Nanobody design against a Spirosoma DUF6036 domain-containing protein

The target is a DUF6036 domain-containing protein from Spirosoma, with the sequence: MNIADDEVLSLLKSLNRYKVQFLLVGGMAGVVHGHIRTTQDMDLWLKSDAETKASLILALKENNVVGADYLKDVPLLFGLTTVAVGKYGFTLDMGYQLKAFRDVDFEACYERAIDIVFDEVPFKVIQLNDLITEKLATGRPKYLNDVDELIKIKKDRNAD

The starting binder is a nanobody, numbered sequentially rather than by an antibody scheme: EVQLVESGGGLVQPGGSLRLSCTASGMLPIIVSMGWYRQAPGNQRELAATINNAGFIIYADSVKGRFTISRDKNTVYLQMNSLKPEDTAVYYCHLELKDYSGRYLNYWGQGTQVTVSS

Predicted starting complex, target first:
Amino acid sequence: MNIADDEVLSLLKSLNRYKVQFLLVGGMAGVVHGHIRTTQDMDLWLKSDAETKASLILALKENNVVGADYLKDVPLLFGLTTVAVGKYGFTLDMGYQLKAFRDVDFEACYERAIDIVFDEVPFKVIQLNDLITEKLATGRPKYLNDVDELIKIKKDRNAD
Amino acid sequence: EVQLVESGGGLVQPGGSLRLSCTASGMLPIIVSMGWYRQAPGNQRELAATINNAGFIIYADSVKGRFTISRDKNTVYLQMNSLKPEDTAVYYCHLELKDYSGRYLNYWGQGTQVTVSS
């Protein structure tokens, strides 16, 4: 999926305005790092605290997420807290932890994350080595193909 | 063969602006990214800005808010505003390609001098 979608940009702007602490992860993070593929999903690793969840819910409500208030009552878990965002509905998945990284690891990953700008909108993306670690820990066949490509990208950039 | 043609460097006073451009030509399979690196005398070459084929941009901390990278097909631009003497360097265009066999290839321009001096 191309992050140039107006609905994705609108969500990112809202997340920034409400100061939600998050990292872009998953397939779209691979595209940020140079993996040439399409993806229709957005995956956000969020700081695990009540202030972040409250701010996230406000950002989701202004972006046409029906039932965003329900998130008050549940922990954010990848695969279970998936919502459709916007009028045309792209898929957003959210969680407090990954397979290779627990919620206590968020701050360290956030500090080493890369700062990205897309269409003048800034946000943070999981660092390439951490993304590779996460995809290896997940162990699904399609993620192993992603890992192979990301490793090639890393090698070519280090082979200067 | 792949060629990179750079232009736009020069001498400018502090606070001034310059716009660099770089056009890639030749057999260009898949452009992964285009960008600008810089090297001041006695220093290592460092990233200034890069933009990938999906439009994601990385800026070095030292240039955030002052430099703007953009791309139109095979041409990448670097708008440099509020220039400081520490921006003085040779600026190199960088092109990353993925060829049809899946290999990643890197190409560099010849460099263009940017000098910020009163």

All structures and effects described here come from computation, not from experiment.

The first mutant is N52S+R103T. In CDR2, binder Asn52 hydrogen-bonds to the backbone of target Val31 and Val32, while Arg103 in CDR3 has no lasting contact. Computed binding goes down sharply, and the binder can no longer be placed reliably. Serine may be too short to reach the same backbone atoms, although the two swaps are not tested separately.

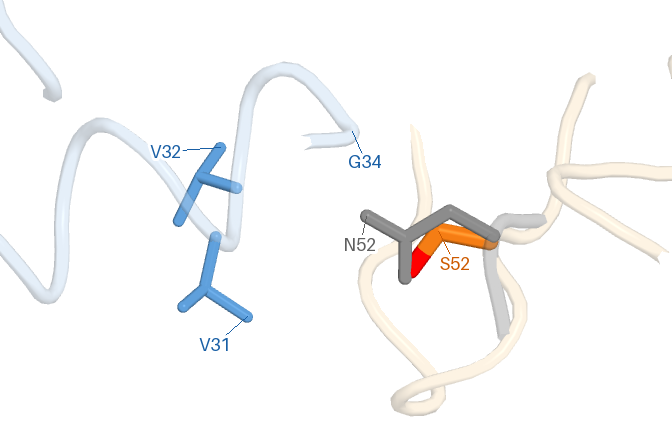
N52S overlaid on the earlier pose near target Val31, Val32 and Gly34, with the old side chain gray, the new one orange and the target blue. The close-ups each come from a single predicted structure, whose polar contacts are dashed; some don't hold up in repeat predictions, and the text doesn't count them.

G55I+F56V changes neighbours in CDR2. Binder Gly55 only grazes target Val117 and Phe118, whereas Phe56 sits in a hydrophobic patch formed by target Val31, Val32, Ile116, Phe118 and Phe123. The predicted effect is strongly negative, with no dependable binding mode. Valine probably cannot fill the space left by the ring, and isoleucine may crowd or strain the loop where glycine was. Either swap could be responsible.

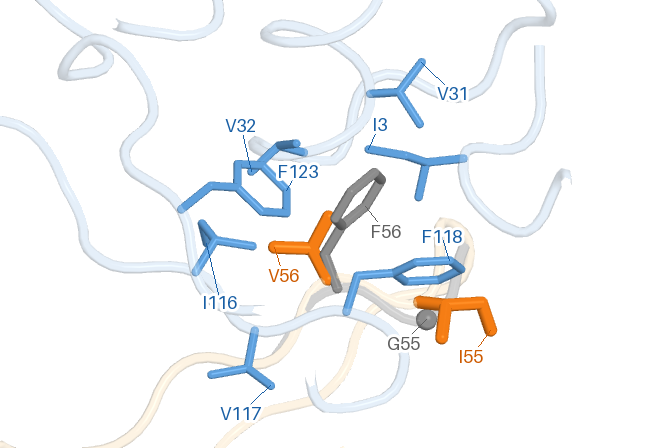
G55I+F56V overlaid on the earlier pose, with target Val31, Val32, Ile116, Val117, Phe118 and Phe123.

Y100R replaces a CDR3 tyrosine that makes no consistent contact with the target. Computed binding is essentially unchanged, and the swap is not kept. The arginine finds no steady partner either, which suggests that this position lies outside the interface.

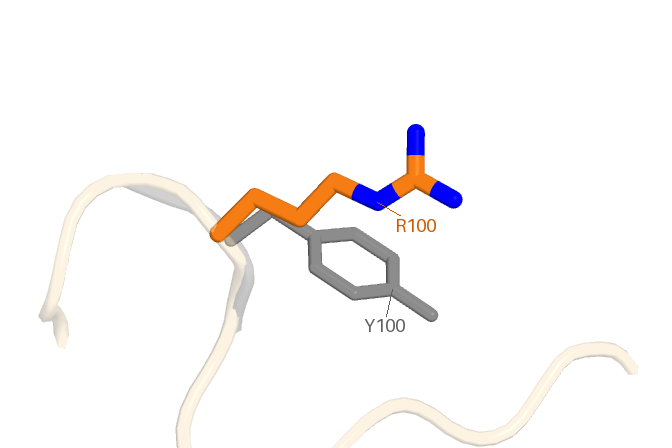
Y100R, with no target residue near enough to be drawn.

V32Q is in CDR1, where the binder's Val32 rests against target Gly34. The swap has a large negative predicted effect and leaves the pose uncertain. Because glycine has no side chain, the valine lies close to the target backbone, and a longer, polar glutamine may not fit there.

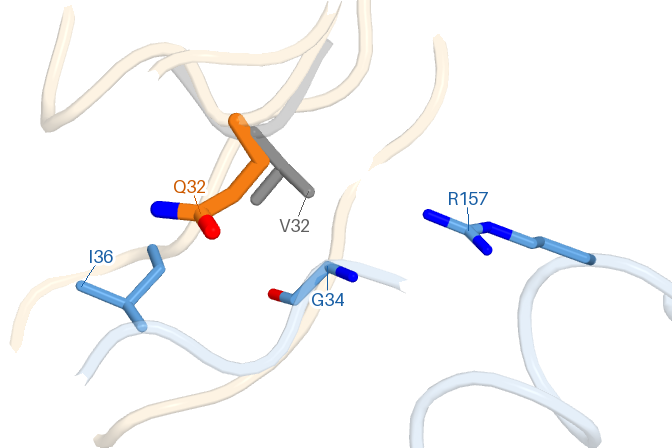
V32Q overlaid on the earlier pose, near target Gly34, Ile36 and Arg157.

N52W replaces the binder asparagine that hydrogen-bonds to the backbone of target Val31 and Val32. Computed binding goes down steeply, and no convincing complex forms. Tryptophan is much bulkier and cannot reproduce the geometry of an amide. Taken with the serine mutant, this suggests that the site needs a polar group of about asparagine's size.

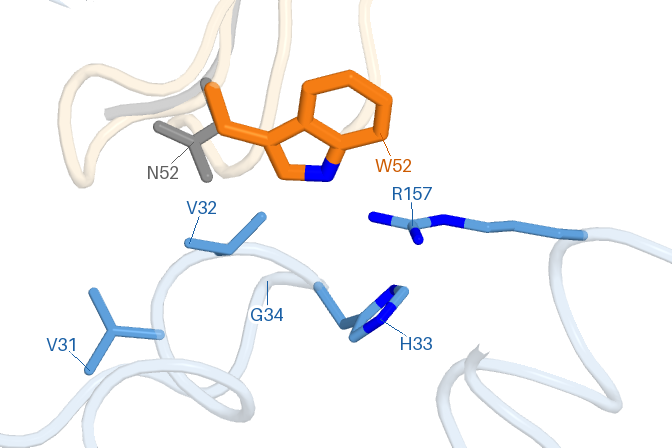
N52W overlaid on the earlier pose, beside target residues Val31 to Gly34 and Arg157.

In I58F+N106A, binder Ile58 in CDR2 starts out against target Ile116, and Asn106 in CDR3 only brushes target Asp156 and Asp160. For this pair the predicted effect is strongly negative. The placement becomes too uncertain to read new contacts. A rigid ring may fit poorly against Ile116, but a contribution from the alanine cannot be excluded.

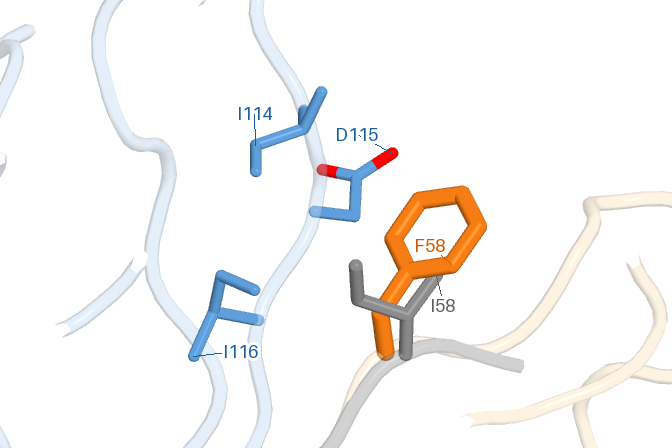
I58F beside target Ile114, Asp115 and Ile116.

F56G removes the binder side chain that lies among target Val31, Val32, Ile116, Phe118 and Phe123. Computed binding goes down by a wide margin, and the model settles on no clear pose. Glycine would leave the hydrophobic patch uncovered and make CDR2 more flexible, both of which probably matter.

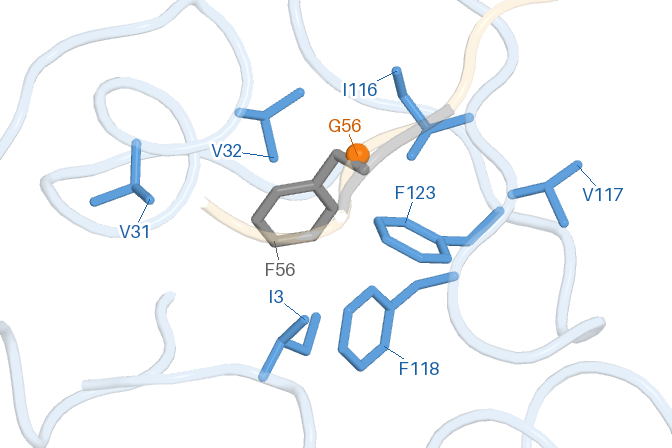
F56G overlaid on the earlier pose, with target residues including Val31, Val32, Ile116, Phe118 and Phe123.

N53V+E96N alters binder Asn53 in CDR2, which touches target Ile36, and Glu96 in CDR3, which forms a salt bridge with target Arg157. The result is a large negative predicted effect, with no reliable arrangement of the two chains. Valine cannot hydrogen-bond through its side chain, and asparagine gives up the charge pair while adding no new packing surface. Which matters more is unresolved.

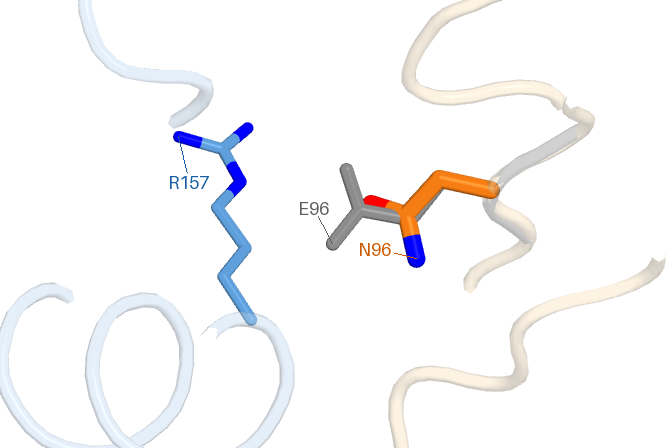
E96N overlaid on the earlier pose, next to target Arg157.

F56W puts a larger aromatic residue in place of the binder phenylalanine in the patch around target Val32, Ile116 and Phe118. Computed binding goes down heavily, and the pose is poorly defined. Aromatic character alone does not seem to be enough, and the double ring is probably too large or the wrong shape for the space.

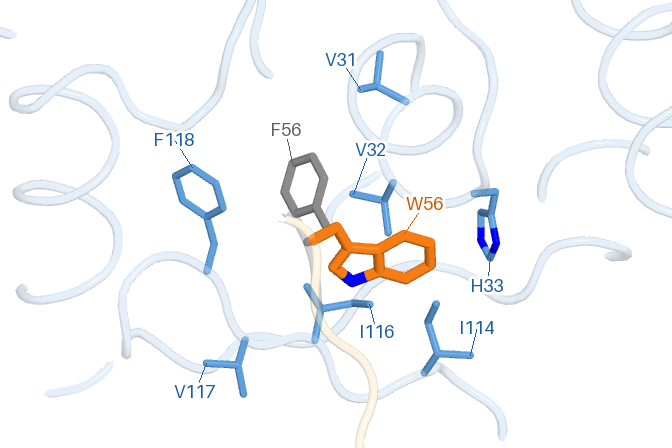
F56W overlaid on the earlier pose, with target residues including Val31, Val32, Ile116 and Phe118.

N53Y replaces the CDR2 asparagine whose contact is with target Ile36. The predicted effect is positive, and this mutant becomes the working design. Binder Tyr53 keeps the Ile36 contact, also lies against target Val31 and His35, and hydrogen-bonds to the backbone of His35 and Arg37. Tyrosine appears to suit this loop because it offers both a broad face for packing and a hydroxyl with enough reach to meet the backbone. The valine tried earlier has neither.

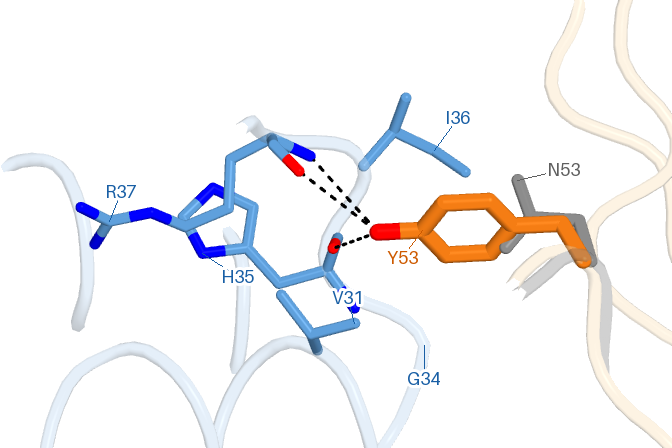
N53Y against target Val31, Gly34, His35, Ile36 and Arg37.

F56A, made with Tyr53 in place, trims the binder ring that contacts target Val31, Val32, Ile116, Phe118 and Phe123 to a methyl group. Relative to the working design, computed binding goes down sharply, and no trustworthy pose remains. Alanine is nonpolar but presumably far too small, and the added contacts of Tyr53 do not make up for it.

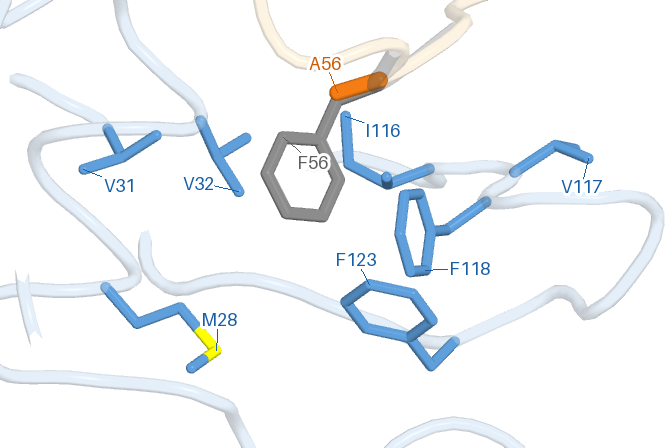
F56A overlaid on the earlier pose, with target residues including Met28, Val32, Ile116, Phe118 and Phe123.

F56H exchanges the same binder phenylalanine, in the same hydrophobic patch, for a smaller ring containing nitrogen. The predicted effect is strongly negative, and the position of the binder is left unresolved. Burying histidine's polar atoms among nonpolar side chains is likely to be costly. Together, the swaps at position 56 point to a need for both the size and the hydrophobicity of phenylalanine.

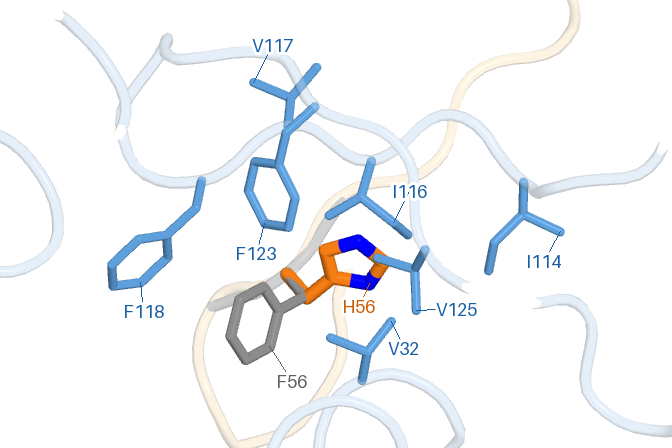
F56H overlaid on the earlier pose, with target residues including Val32, Ile116, Phe118 and Phe123.

E96F is in CDR3. In the working design, binder Glu96 forms a salt bridge with target Arg157 but also sits near the like charge of target Asp156. Computed binding goes up, and the swap joins N53Y in the working design. Phe96 lies against both Asp156 and Arg157. Elsewhere on the binder, Ser33 gains a hydrogen bond to Arg157 and framework Tyr37 now touches and hydrogen-bonds to target Asn158, while Asn106 loses a hydrogen bond to Asp156. Added packing and relief of the charge repulsion probably outweigh the lost salt bridge. The earlier asparagine also removed the charge, but it offered no ring and came with another swap.

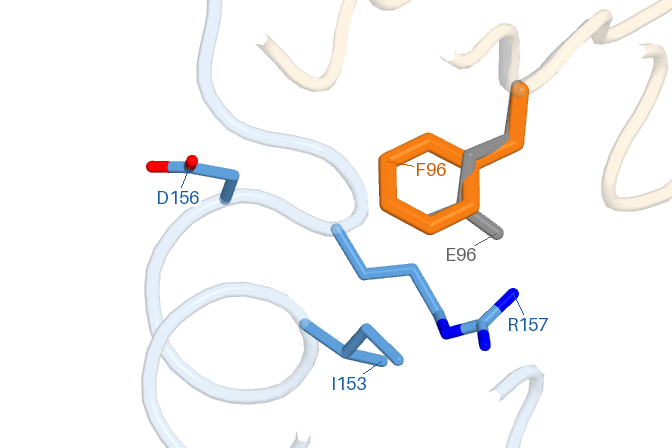
E96F beside target Ile153, Asp156 and Arg157.

I30N+S33E changes CDR1, where binder Ile30 touches target Ile36 and Ser33 hydrogen-bonds to target Arg157. The pair has a positive predicted effect, and both swaps enter the working design. Asn30 still touches Ile36, and the binder's Val32 now reaches it too. Glu33 lies along Arg157 and forms a salt bridge with it, so the arginine again has an acidic partner, perhaps better placed than Glu96 was. That is a plausible source of the gain, but neither swap is tested alone.

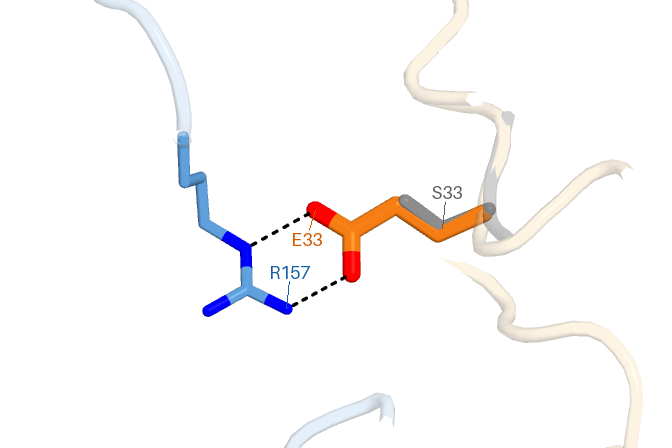
S33E next to target Arg157.

Y104D replaces a CDR3 tyrosine that hydrogen-bonds to target Glu149 and lies along a helix, against Glu149, Lys152, Ile153 and Asp156. Here computed binding goes down a long way, and no well-supported pose is found. The likely reason is the loss of the ring's broad contact, perhaps made worse by placing a negative charge near Glu149 and Asp156.

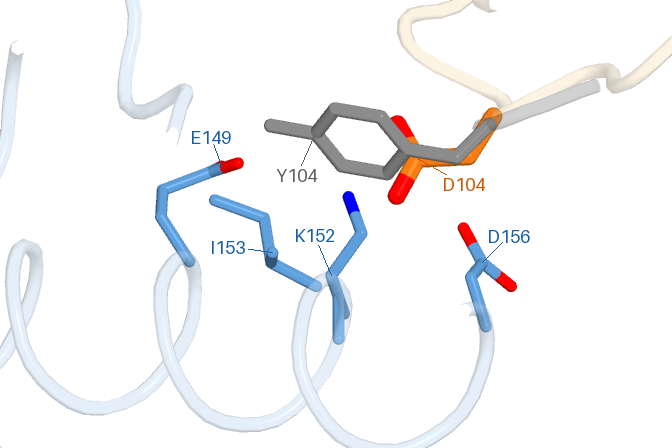
Y104D beside target Glu149, Lys152, Ile153 and Asp156.

I58P+Y104P puts proline at binder Ile58, which touches target Ile116, and at Tyr104, which covers the helix from target Glu149 to Asp156. The predicted effect is negative and large. Pro58 still touches Ile116, but Pro104 keeps only the Asp156 contact and has no hydrogen bond to Glu149. Binder Asn30 also loses touch with target Ile36. Losing the tyrosine is a likely cause, in line with Y104D, although either proline could also distort the backbone.

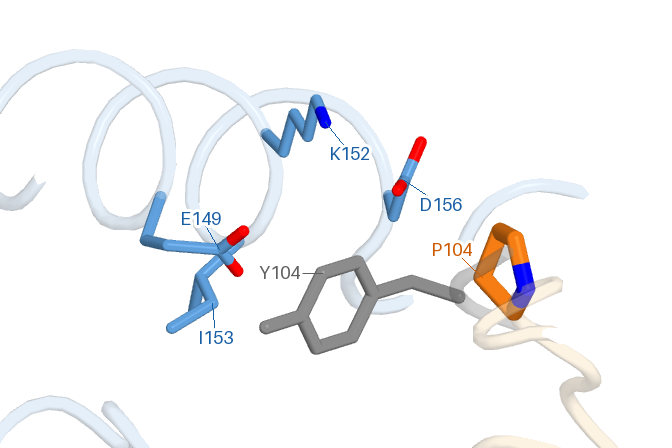
Y104P beside target Glu149, Lys152, Ile153 and Asp156.

The best design overall carries I30N+S33E+N53Y+E96F. Its computed binding is far above that of the starting nanobody, and its interface is modelled with confidence. Its sequence is: EVQLVESGGGLVQPGGSLRLSCTASGMLPNIVEMGWYRQAPGNQRELAATINYAGFIIYADSVKGRFTISRDKNTVYLQMNSLKPEDTAVYYCHLFLKDYSGRYLNYWGQGTQVTVSS

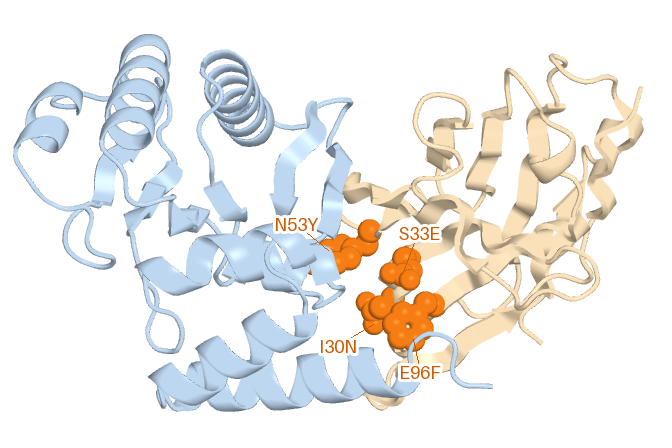
The whole final complex, with the target pale blue, the binder pale orange and the side chains that differ from the start as orange spheres.

Against this target, the predictions favor a CDR2 built around Phe56, which fills the patch formed by target Val31, Val32, Ile116, Phe118 and Phe123. Beside it they favor an asparagine at binder position 52 and a tyrosine at 53, both hydrogen-bonding to target backbone, and a compact nonpolar residue at CDR1 position 32 against target Gly34. Binder residues 57 to 59 lie along the target strand at Ile116 and Val117, with a backbone hydrogen bond from Ile57, and Lys64 pairs with target Asp115. Isoleucine is the safest choice at 58, although it was only changed in combination.

Near the target's C-terminus, the predictions favor aromatic rings at binder positions 96 and 104 against the helix, and a glutamate at 33 for target Arg157, the last seen only together with Asn30. In the final model, binder Lys98 pairs with target Glu149, and Tyr37, His94, Asn106 and Trp108 add hydrogen bonds to the target's tail around Asn158. The predictions argue against smaller, larger or more polar residues at 56, bulk at 52, a long polar side chain at 32, loss of the ring at 104, and acidic side chains close to target Asp156.